Client: The target is a DUF768 domain-containing protein from Alphaproteobacteria, with this sequence: MDVHTTKFITDWTTEHAPPGAVRDRRVEASRLAARLLNHGATKGLEREDIEEAIGADLEFYMFQAISKAMKQHNGMSDRALRDTPRLRGTLHLSI

The starting nanobody, numbered sequentially along its chain, is: DVQLVESGGGLVQPGGSLRLSCAASESLSRLLTLAWYRQGPGEQRELVAVITSRGTTVYADSVKGRFTISRDNAKNMVYLLMSNLRPEDTAVYYCNRFNAEPWGQGTQVTVSS

Predicted structure:
Amino acid sequence: MDVHTTKFITDWTTEHAPPGAVRDRRVEASRLAARLLNHGATKGLEREDIEEAIGADLEFYMFQAISKAMKQHNGMSDRALRDTPRLRGTLHLSI
Amino acid sequence: DVQLVESGGGLVQPGGSLRLSCAASESLSRLLTLAWYRQGPGEQRELVAVITSRGTTVYADSVKGRFTISRDNAKNMVYLLMSNLRPEDTAVYYCNRFNAEPWGQGTQVTVSS
């Protein structure tokens, strides 16, 4: 049960996490969490079932998934081409 | 419904240490993701450290290696051990579940010589 639920959540999240840069990871995490909750409801899964399976608040789980997807996208883009200036004023990202 | 109350703040010199405490009104074992945030003068509230029910920790880059979050489910306490404090660590520190409301009163940490 928990293993099947966990795989469902991880597979769904991998499939639906934004594939690139997002403006605000916390906002997108909330949106993605709401989408999973709506989808999970059609399968009889409540927030509690989902959070028990992943061991974390759903929004934090989605925040980390978005951060991972964003890092993978950036690693494949401009840095590989060496065109991006190193002097840009990057937004300070805590976590 | 869960209340989280911060304490342990104070005035400390640069390079000093301080341990913040957060007391939960109910069993911590039911709280999945707990976090410390801070808000400096004129700044937005920022996430400082996170601990999950499985013990995974995540830290902001600015505090990595200096701060340690921990949880004691038996005592219903979350802690933030802060070492090698800097003036830029001056802020009101808040304990909460990840991305939840409402916020407590927080506890003031002031790092000044």
């Amino acid at each position: 049960m928990d293993v099947h639920t966990t795989k469902f959540i991880t597979d769904w999240t991998t499939e639906h996490a934004p594939p690139g840069a997002v403006r605000d990871r916390r906002v997108e995490a909330s949106r993605l969490a709401a989408r999973l909750l709506n989808h999970g409801a059609t399968k009889g899964l409540e927030r509690e079932d989902i959070e028990e399976a992943i061991g974390a608040d759903l929004e934090f789980y989605m925040f980390q998934a978005i951060s991972k997807a964003m890092k993978q996208h950036n690693g494949m883009s401009d840095r590989a081409l060496r065109d991006t200036p190193r002097l840009r004023g990057t937004l300070h990202l805590s976590i | 419904d869960v209340q989280l109350v911060e304490s342990g703040g104070g005035l400390v010199q640069p390079g000093g240490s301080l341990r913040l405490s957060c007391a939960a009104s109910e069993s911590l074992s039911r709280l999945l993701t707990l976090a410390w945030y801070r808000q400096g003068p004129g700044e937005q509230r920022e996430l400082v450290a996170v601990i999950t029910s499985r013990g995974t920790t995540v830290y902001a880059d600015s505090v990595k290696g200096r701060f340690t979050i921990s949880r004691d489910n038996a005592k219903n306490m979350v802690y933030l051990l802060m070492s090698n404090l800097r003036p830029e660590d001056t802020a009101v520190y808040y304990c909460n579940r990840f991305n939840a409301e409402p916020w407590g009163q927080g506890t003031q940490v002031t790092v000044s010589s």

Consultant: None of these binders has been made or tested, so every structure and binding effect here is a prediction.

Client: What happens with T33V in the binder's CDR1 and S53D in its CDR2?

Consultant: Neither original residue has contacts I can assign, because the starting design has no reliable pose. The calculation disfavors the pair. This design is just as hard to place, so the structures offer no explanation, and the start remains the baseline.

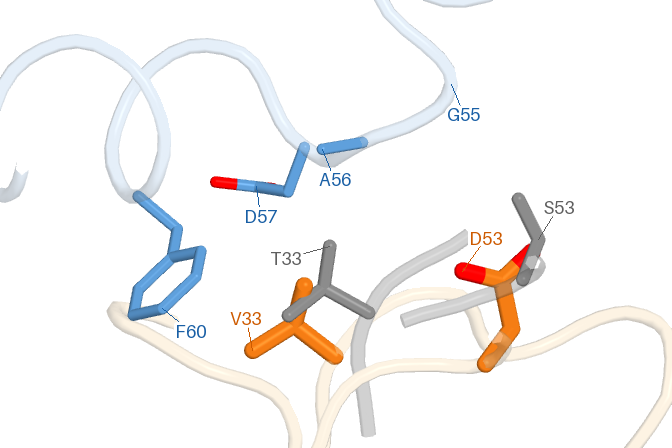
T33V and S53D near target G55, A56, D57 and F60, with old side chains in gray, new ones in orange and target residues in blue. These views use one predicted model apiece and draw its polar contacts as dashes; the text follows the consensus of the predictions, so the two can differ.

Client: How about L32R alone, in CDR1?

Consultant: Binder L32 has no known partner at this stage. The calculation is essentially indifferent to the swap. The arginine rests against target E51 and A56, but that brings no clear gain, and the baseline is unchanged.

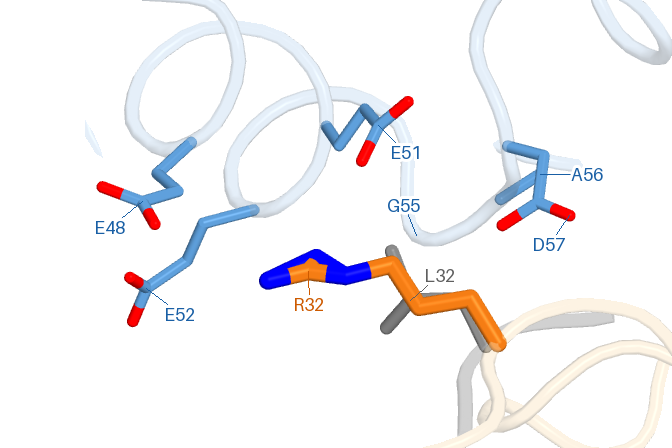
L32R with target E48, E51, E52 and A56.

Client: And T57R in CDR2 with N99W in CDR3?

Consultant: Again, the old residues have no dependable contacts. This design is strongly favored and becomes the baseline. It settles into a pose with binder W99 against target R26, while binder R57 finds no lasting partner. A tryptophan ring is a good surface for an arginine to lie on, which may help, but the swaps come together and neither can take the credit alone.

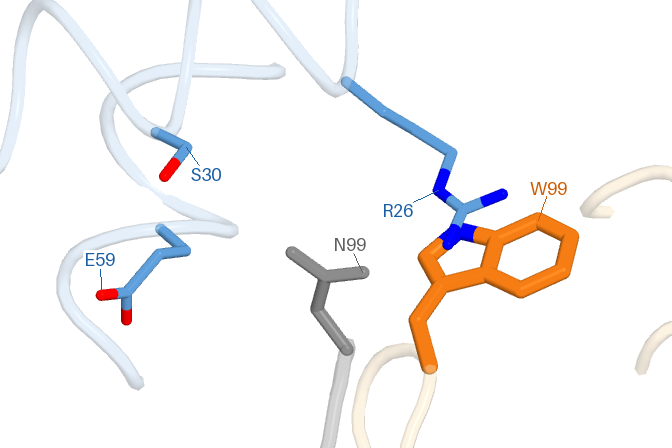
N99W with target R26, S30 and E59.

Client: From there, what do L32D, R54Y and F98Y do?

Consultant: In the baseline, binder L32 lies against target E51 and A56. R54, in CDR2, hydrogen-bonds to the backbone of target E52 and A53 and touches target G55. F98, in CDR3, sits against target E59, F60 and F63. The combination is heavily disfavored, and the pose becomes uncertain. Adding a negative charge and removing a positive one beside the target's glutamates could be responsible.

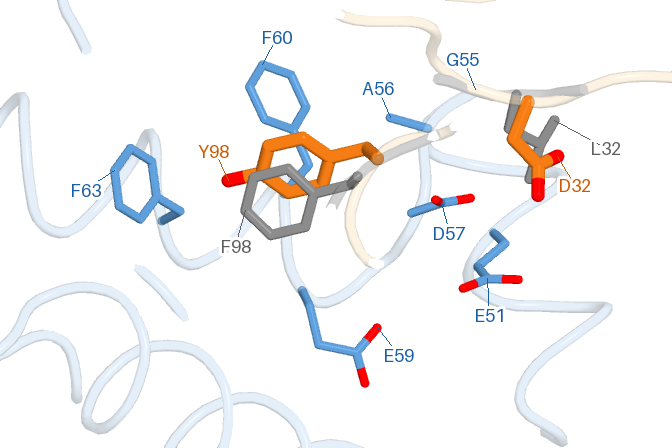
F98Y and L32D, overlaid on the baseline pose, with target E51, A56, E59, F60 and F63.

Client: What about T33P, T52S and Y59V?

Consultant: Binder T33 hydrogen-bonds to the backbone of target D57 and presses on D57 and F60. In CDR2, T52 also meets target F60, while Y59 only grazes target I95. The calculation comes down hard against this design, which has no trustworthy pose. Proline removes a bonding hydroxyl and serine removes a methyl group, so the fit around target F60 may suffer twice.

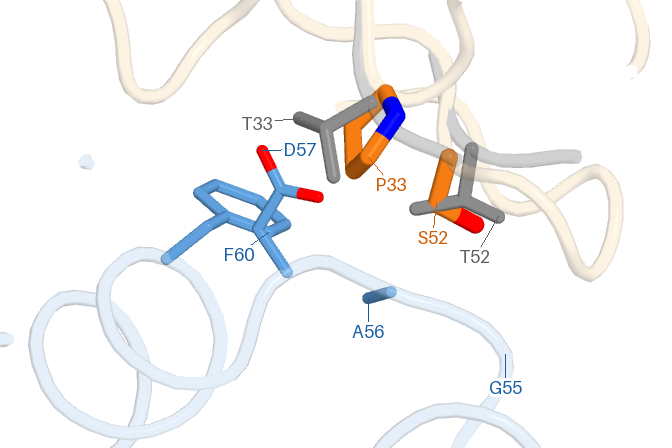
T33P and T52S, overlaid on the baseline pose, with target A56, D57 and F60.

Client: Suppose T52S comes with V58I and W99F?

Consultant: Binder T52 and V58, both in CDR2, contact target F60, and W99 covers target R26. These conservative swaps are strongly disfavored as a set, with no clear placement left. Small changes of shape may matter at both sites, though I cannot separate them.

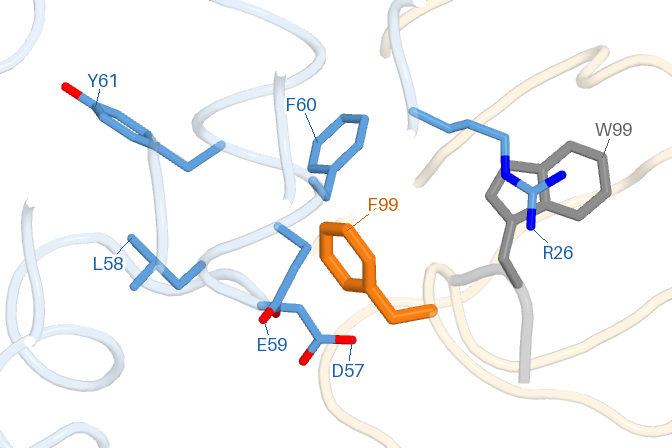
W99F, overlaid on the baseline pose, with target R26, E59 and Y61.

Client: How does R54E with F98P fare?

Consultant: Binder R54 bonds to the backbone at target E52 and A53, and F98 lies on target E59, F60 and F63. The pair is disfavored by a wide margin and loses the defined pose. Glutamate brings negative charge to an acidic region, while proline removes a ring and constrains CDR3. Either could be costly.

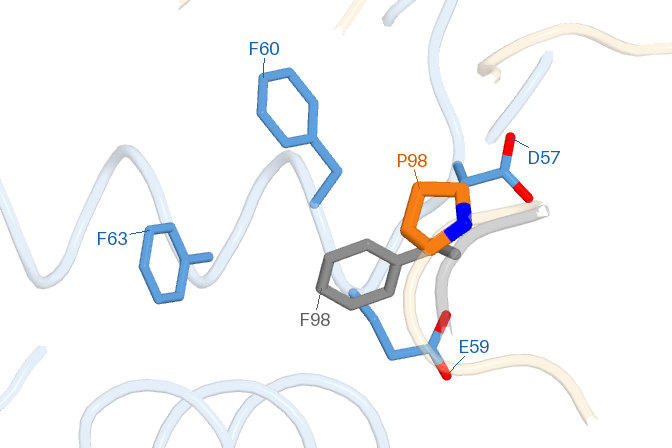
F98P with target D57, E59, F60 and F63.

Client: And L32Y, V50P and T52D?

Consultant: Binder L32 touches target E51 and A56, while V50 and T52 in CDR2 both touch target F60. The calculation strongly disfavors this design too, and cannot place it reliably. Proline may distort the binder's strand, and aspartate is a poor neighbor for a phenyl ring. The tyrosine's own effect is hidden.

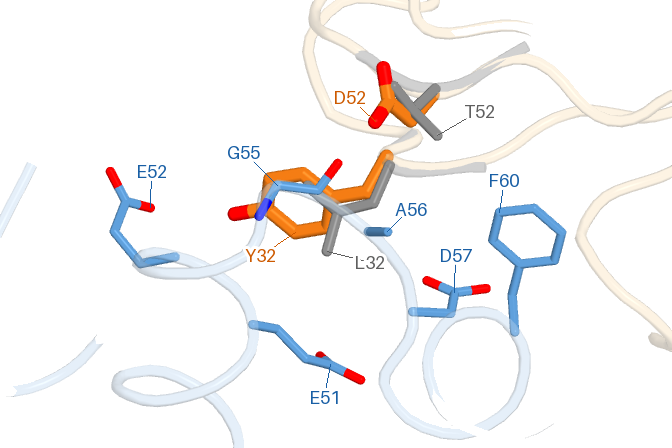
L32Y and T52D, overlaid on the baseline pose, with target E51, A56 and F60.

Client: What comes of T33V, S53G and R54Y?

Consultant: All three original binder residues hydrogen-bond to the target's backbone: T33 at D57, S53 at G55, and R54 at E52 and A53. The design is sharply disfavored, and its pose is unresolved. Valine and glycine have no hydroxyl, so lost anchors on the target's G55 to D57 loop are a plausible cause.

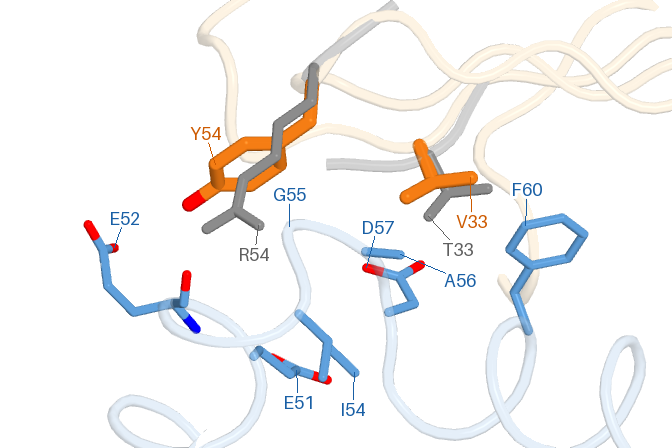
R54Y and T33V, overlaid on the baseline pose, with target E52, G55, D57 and F60.

Client: What if the swaps stay hydrophobic, with L32V and F98L?

Consultant: Binder L32 reaches target E51 and A56, and F98 spans target E59, F60 and F63. The calculation goes strongly against the pair, leaving no dependable pose. Both replacements are smaller, which suggests that reach and shape matter as well as hydrophobicity.

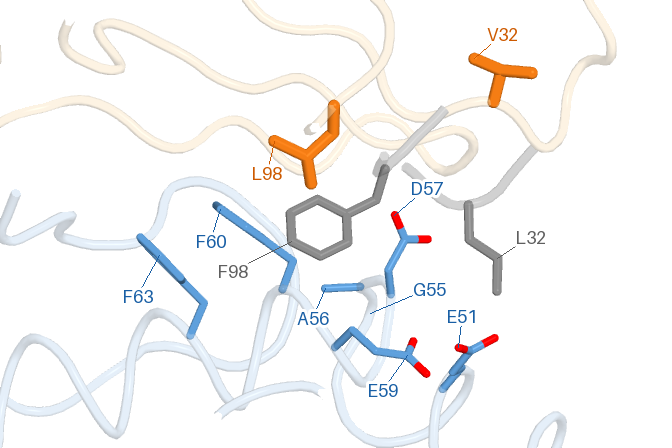
F98L and L32V with target E51, A56, E59, F60 and F63.

Client: What does R54F do alone?

Consultant: It gives up the arginine's hydrogen bonds to the backbone of target E52 and A53. The swap is favored and joins the baseline. Binder F54 lies across target M1, A53, I54 and G55. Nearby, binder L32 gains contact with target G55, T52 with target A56, and S53 adds a backbone-to-backbone hydrogen bond with target G55. The ring probably seats CDR2 more snugly at the end of the target helix. It also shows that the arginine's bonds are dispensable, so their loss alone need not explain the earlier setbacks.

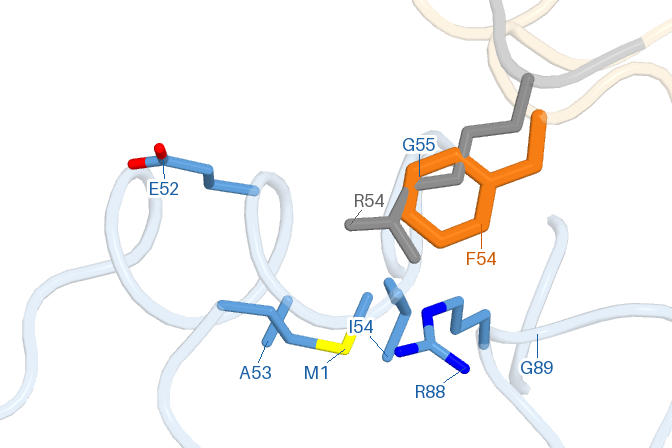
R54F with target M1, A53, I54 and G55.

Client: How about T33S?

Consultant: Binder T33 bonds to the backbone of target D57 and fits against D57 and F60. The calculation strongly disfavors serine here. The hydrogen bond survives, but the residue's packing is gone, and a new contact between binder L32 and target D57 does not compensate. Threonine's methyl group is the only difference, so it likely fills an important space.

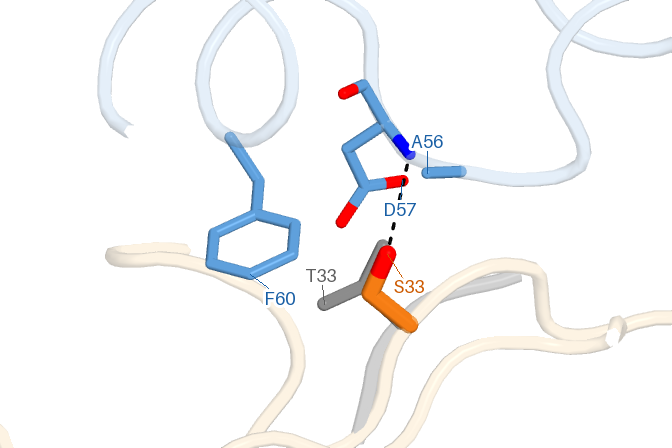
T33S with target A56, D57 and F60.

Client: And S53L with F98L?

Consultant: Binder S53 makes two hydrogen bonds to the backbone of target G55, and F98 contacts target E59, F60 and F63. This pair is heavily disfavored. L53 touches target G55 but keeps only the bond made by its own backbone, and L98 reaches only target F60. The pose shifts: binder L32 and T33 gain contacts with target D57, while L32 leaves target G55 and V58 leaves target Q64. The missing hydroxyl and the missing ring may both contribute.

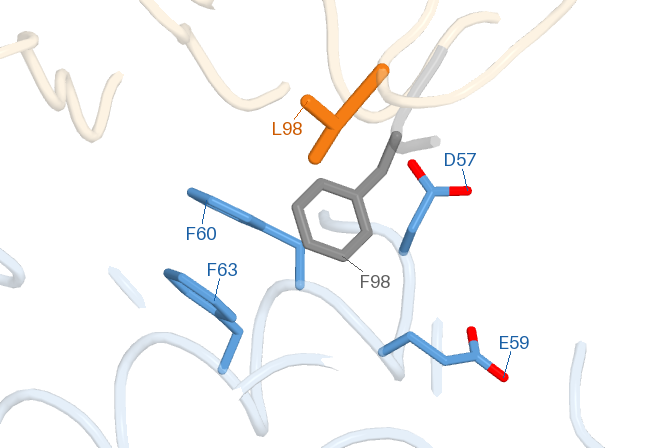
F98L with target E59, F60 and F63.

Client: What about F54T?

Consultant: Binder F54 covers target M1, A53, I54 and G55. Threonine is disfavored in its place. It just brushes target G55, and the contacts gained earlier by binder T52 and S53 disappear, although V50 picks up target I95. It seems too short to reach the surface that both arginine and phenylalanine can use.

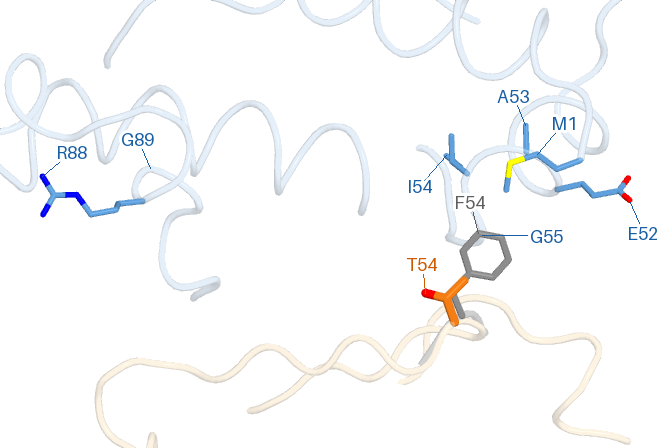
F54T with target M1, A53, I54 and G55.

Client: How do L32R, G55L and V58S fare together?

Consultant: Binder L32 touches target E51, G55 and A56. The binder's own G55, in CDR2, has no stable partner, and its V58 contacts target F60 and Q64. The calculation favors this design, and all three swaps enter the baseline.

R32 keeps the leucine's contacts, forms salt bridges with target E48 and E51, and hydrogen-bonds to the E51 backbone. Binder L55 makes no consistent contact. S58 hydrogen-bonds to target Q64 and meets target L93 and I95, while binder Y59 gains a backbone bond with target L93. Charge pairing and a closer fit to the target's tail are both plausible reasons. L32R alone makes little difference in the starting design, so its value may depend on the surrounding residues.

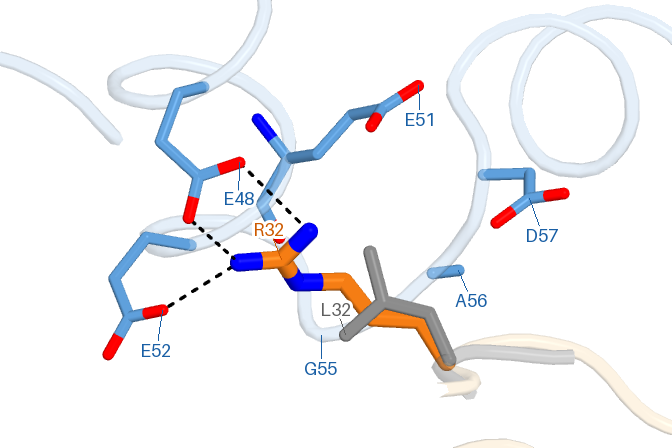
L32R with target E48, E51, G55 and A56.

Client: What happens with R97K in CDR3?

Consultant: Binder R97 forms a salt bridge with target D57. Lysine keeps the charge, yet the swap is disfavored. K97 holds no steady contact, and the pose moves. Binder T33 gains a bond to target D57 and Y59 one to target S94, but Y59 loses its backbone bonds to target L93 and I95, and S58 loses target L93. Arginine's longer reach and forked tip probably suit this aspartate better.

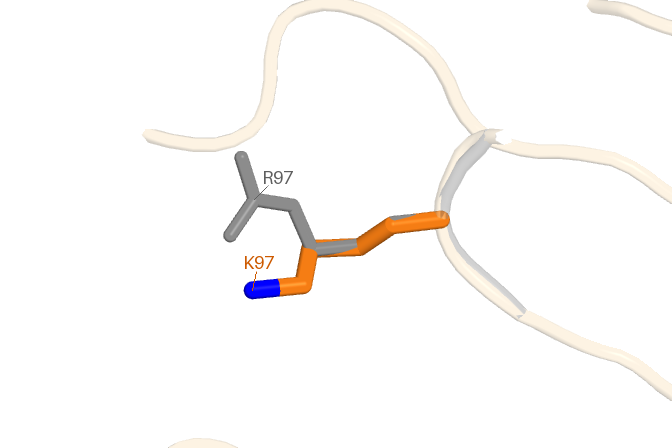
R97K, with the earlier binder overlaid on the new pose and no target residue near enough to draw.

Client: And R32S?

Consultant: Binder R32 pairs with target E48 and E51 and lies along target E51, G55 and A56. The swap is strongly disfavored, and no reliable pose remains. Serine gives up both charge and bulk. Since uncharged leucine supports a pose in earlier baselines, the lost packing probably matters alongside the salt bridges.

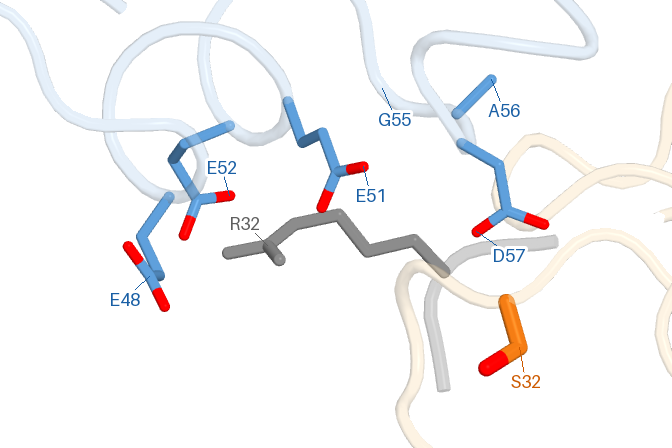
R32S with target E48, E51, G55 and A56.

Client: Which design is best overall?

Consultant: The one carrying L32R, R54F, G55L, T57R, V58S and N99W. The calculation favors it far above the start and models its interface with confidence. Its sequence is: DVQLVESGGGLVQPGGSLRLSCAASESLSRLRTLAWYRQGPGEQRELVAVITSFLTRSYADSVKGRFTISRDNAKNMVYLLMSNLRPEDTAVYYCNRFWAEPWGQGTQVTVSS

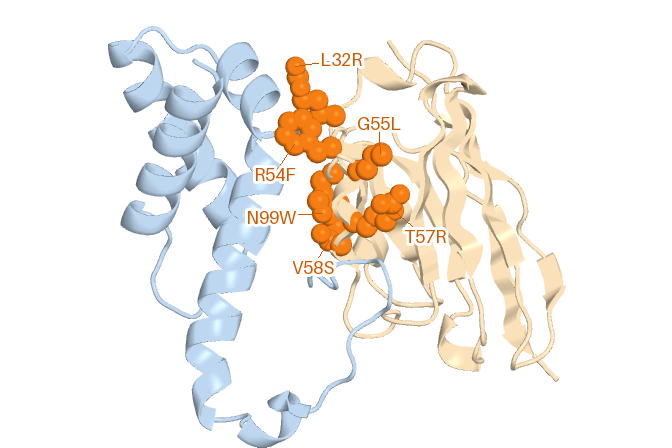
The final complex, with the target in pale blue, the binder in pale orange and the side chains that differ from the start as orange spheres.

Client: What does this target want from a binder?

Consultant: The predictions favor arginines facing its acidic residues, with binder R32 at target E48 and E51 and binder R97 at target D57. Around the target's G55 to D57 loop and F60, they favor threonine at binder position 33, offering both hydroxyl and methyl, and phenylalanine at 54, against target A53 to G55. Single swaps support these four choices.

The evidence elsewhere comes from combined swaps or modelled contacts. Binder V50 and T52 fit against target F60, and S53 supplies a hydroxyl for the backbone of target G55. Aromatic rings suit binder 98, on target F60 and F63, and 99, on target R26. The target's C-terminal tail is held by binder S58, the backbone of Y59, and framework residues L47, D61 and K64, with D61 also pairing with target K71.

The predictions argue against shortening binder residues 32, 33, 54 or 97, even conservatively at 33 and 97. More tentatively, they disfavor prolines in the contact regions, losing the ring at 98, and acidic side chains near this already acidic surface.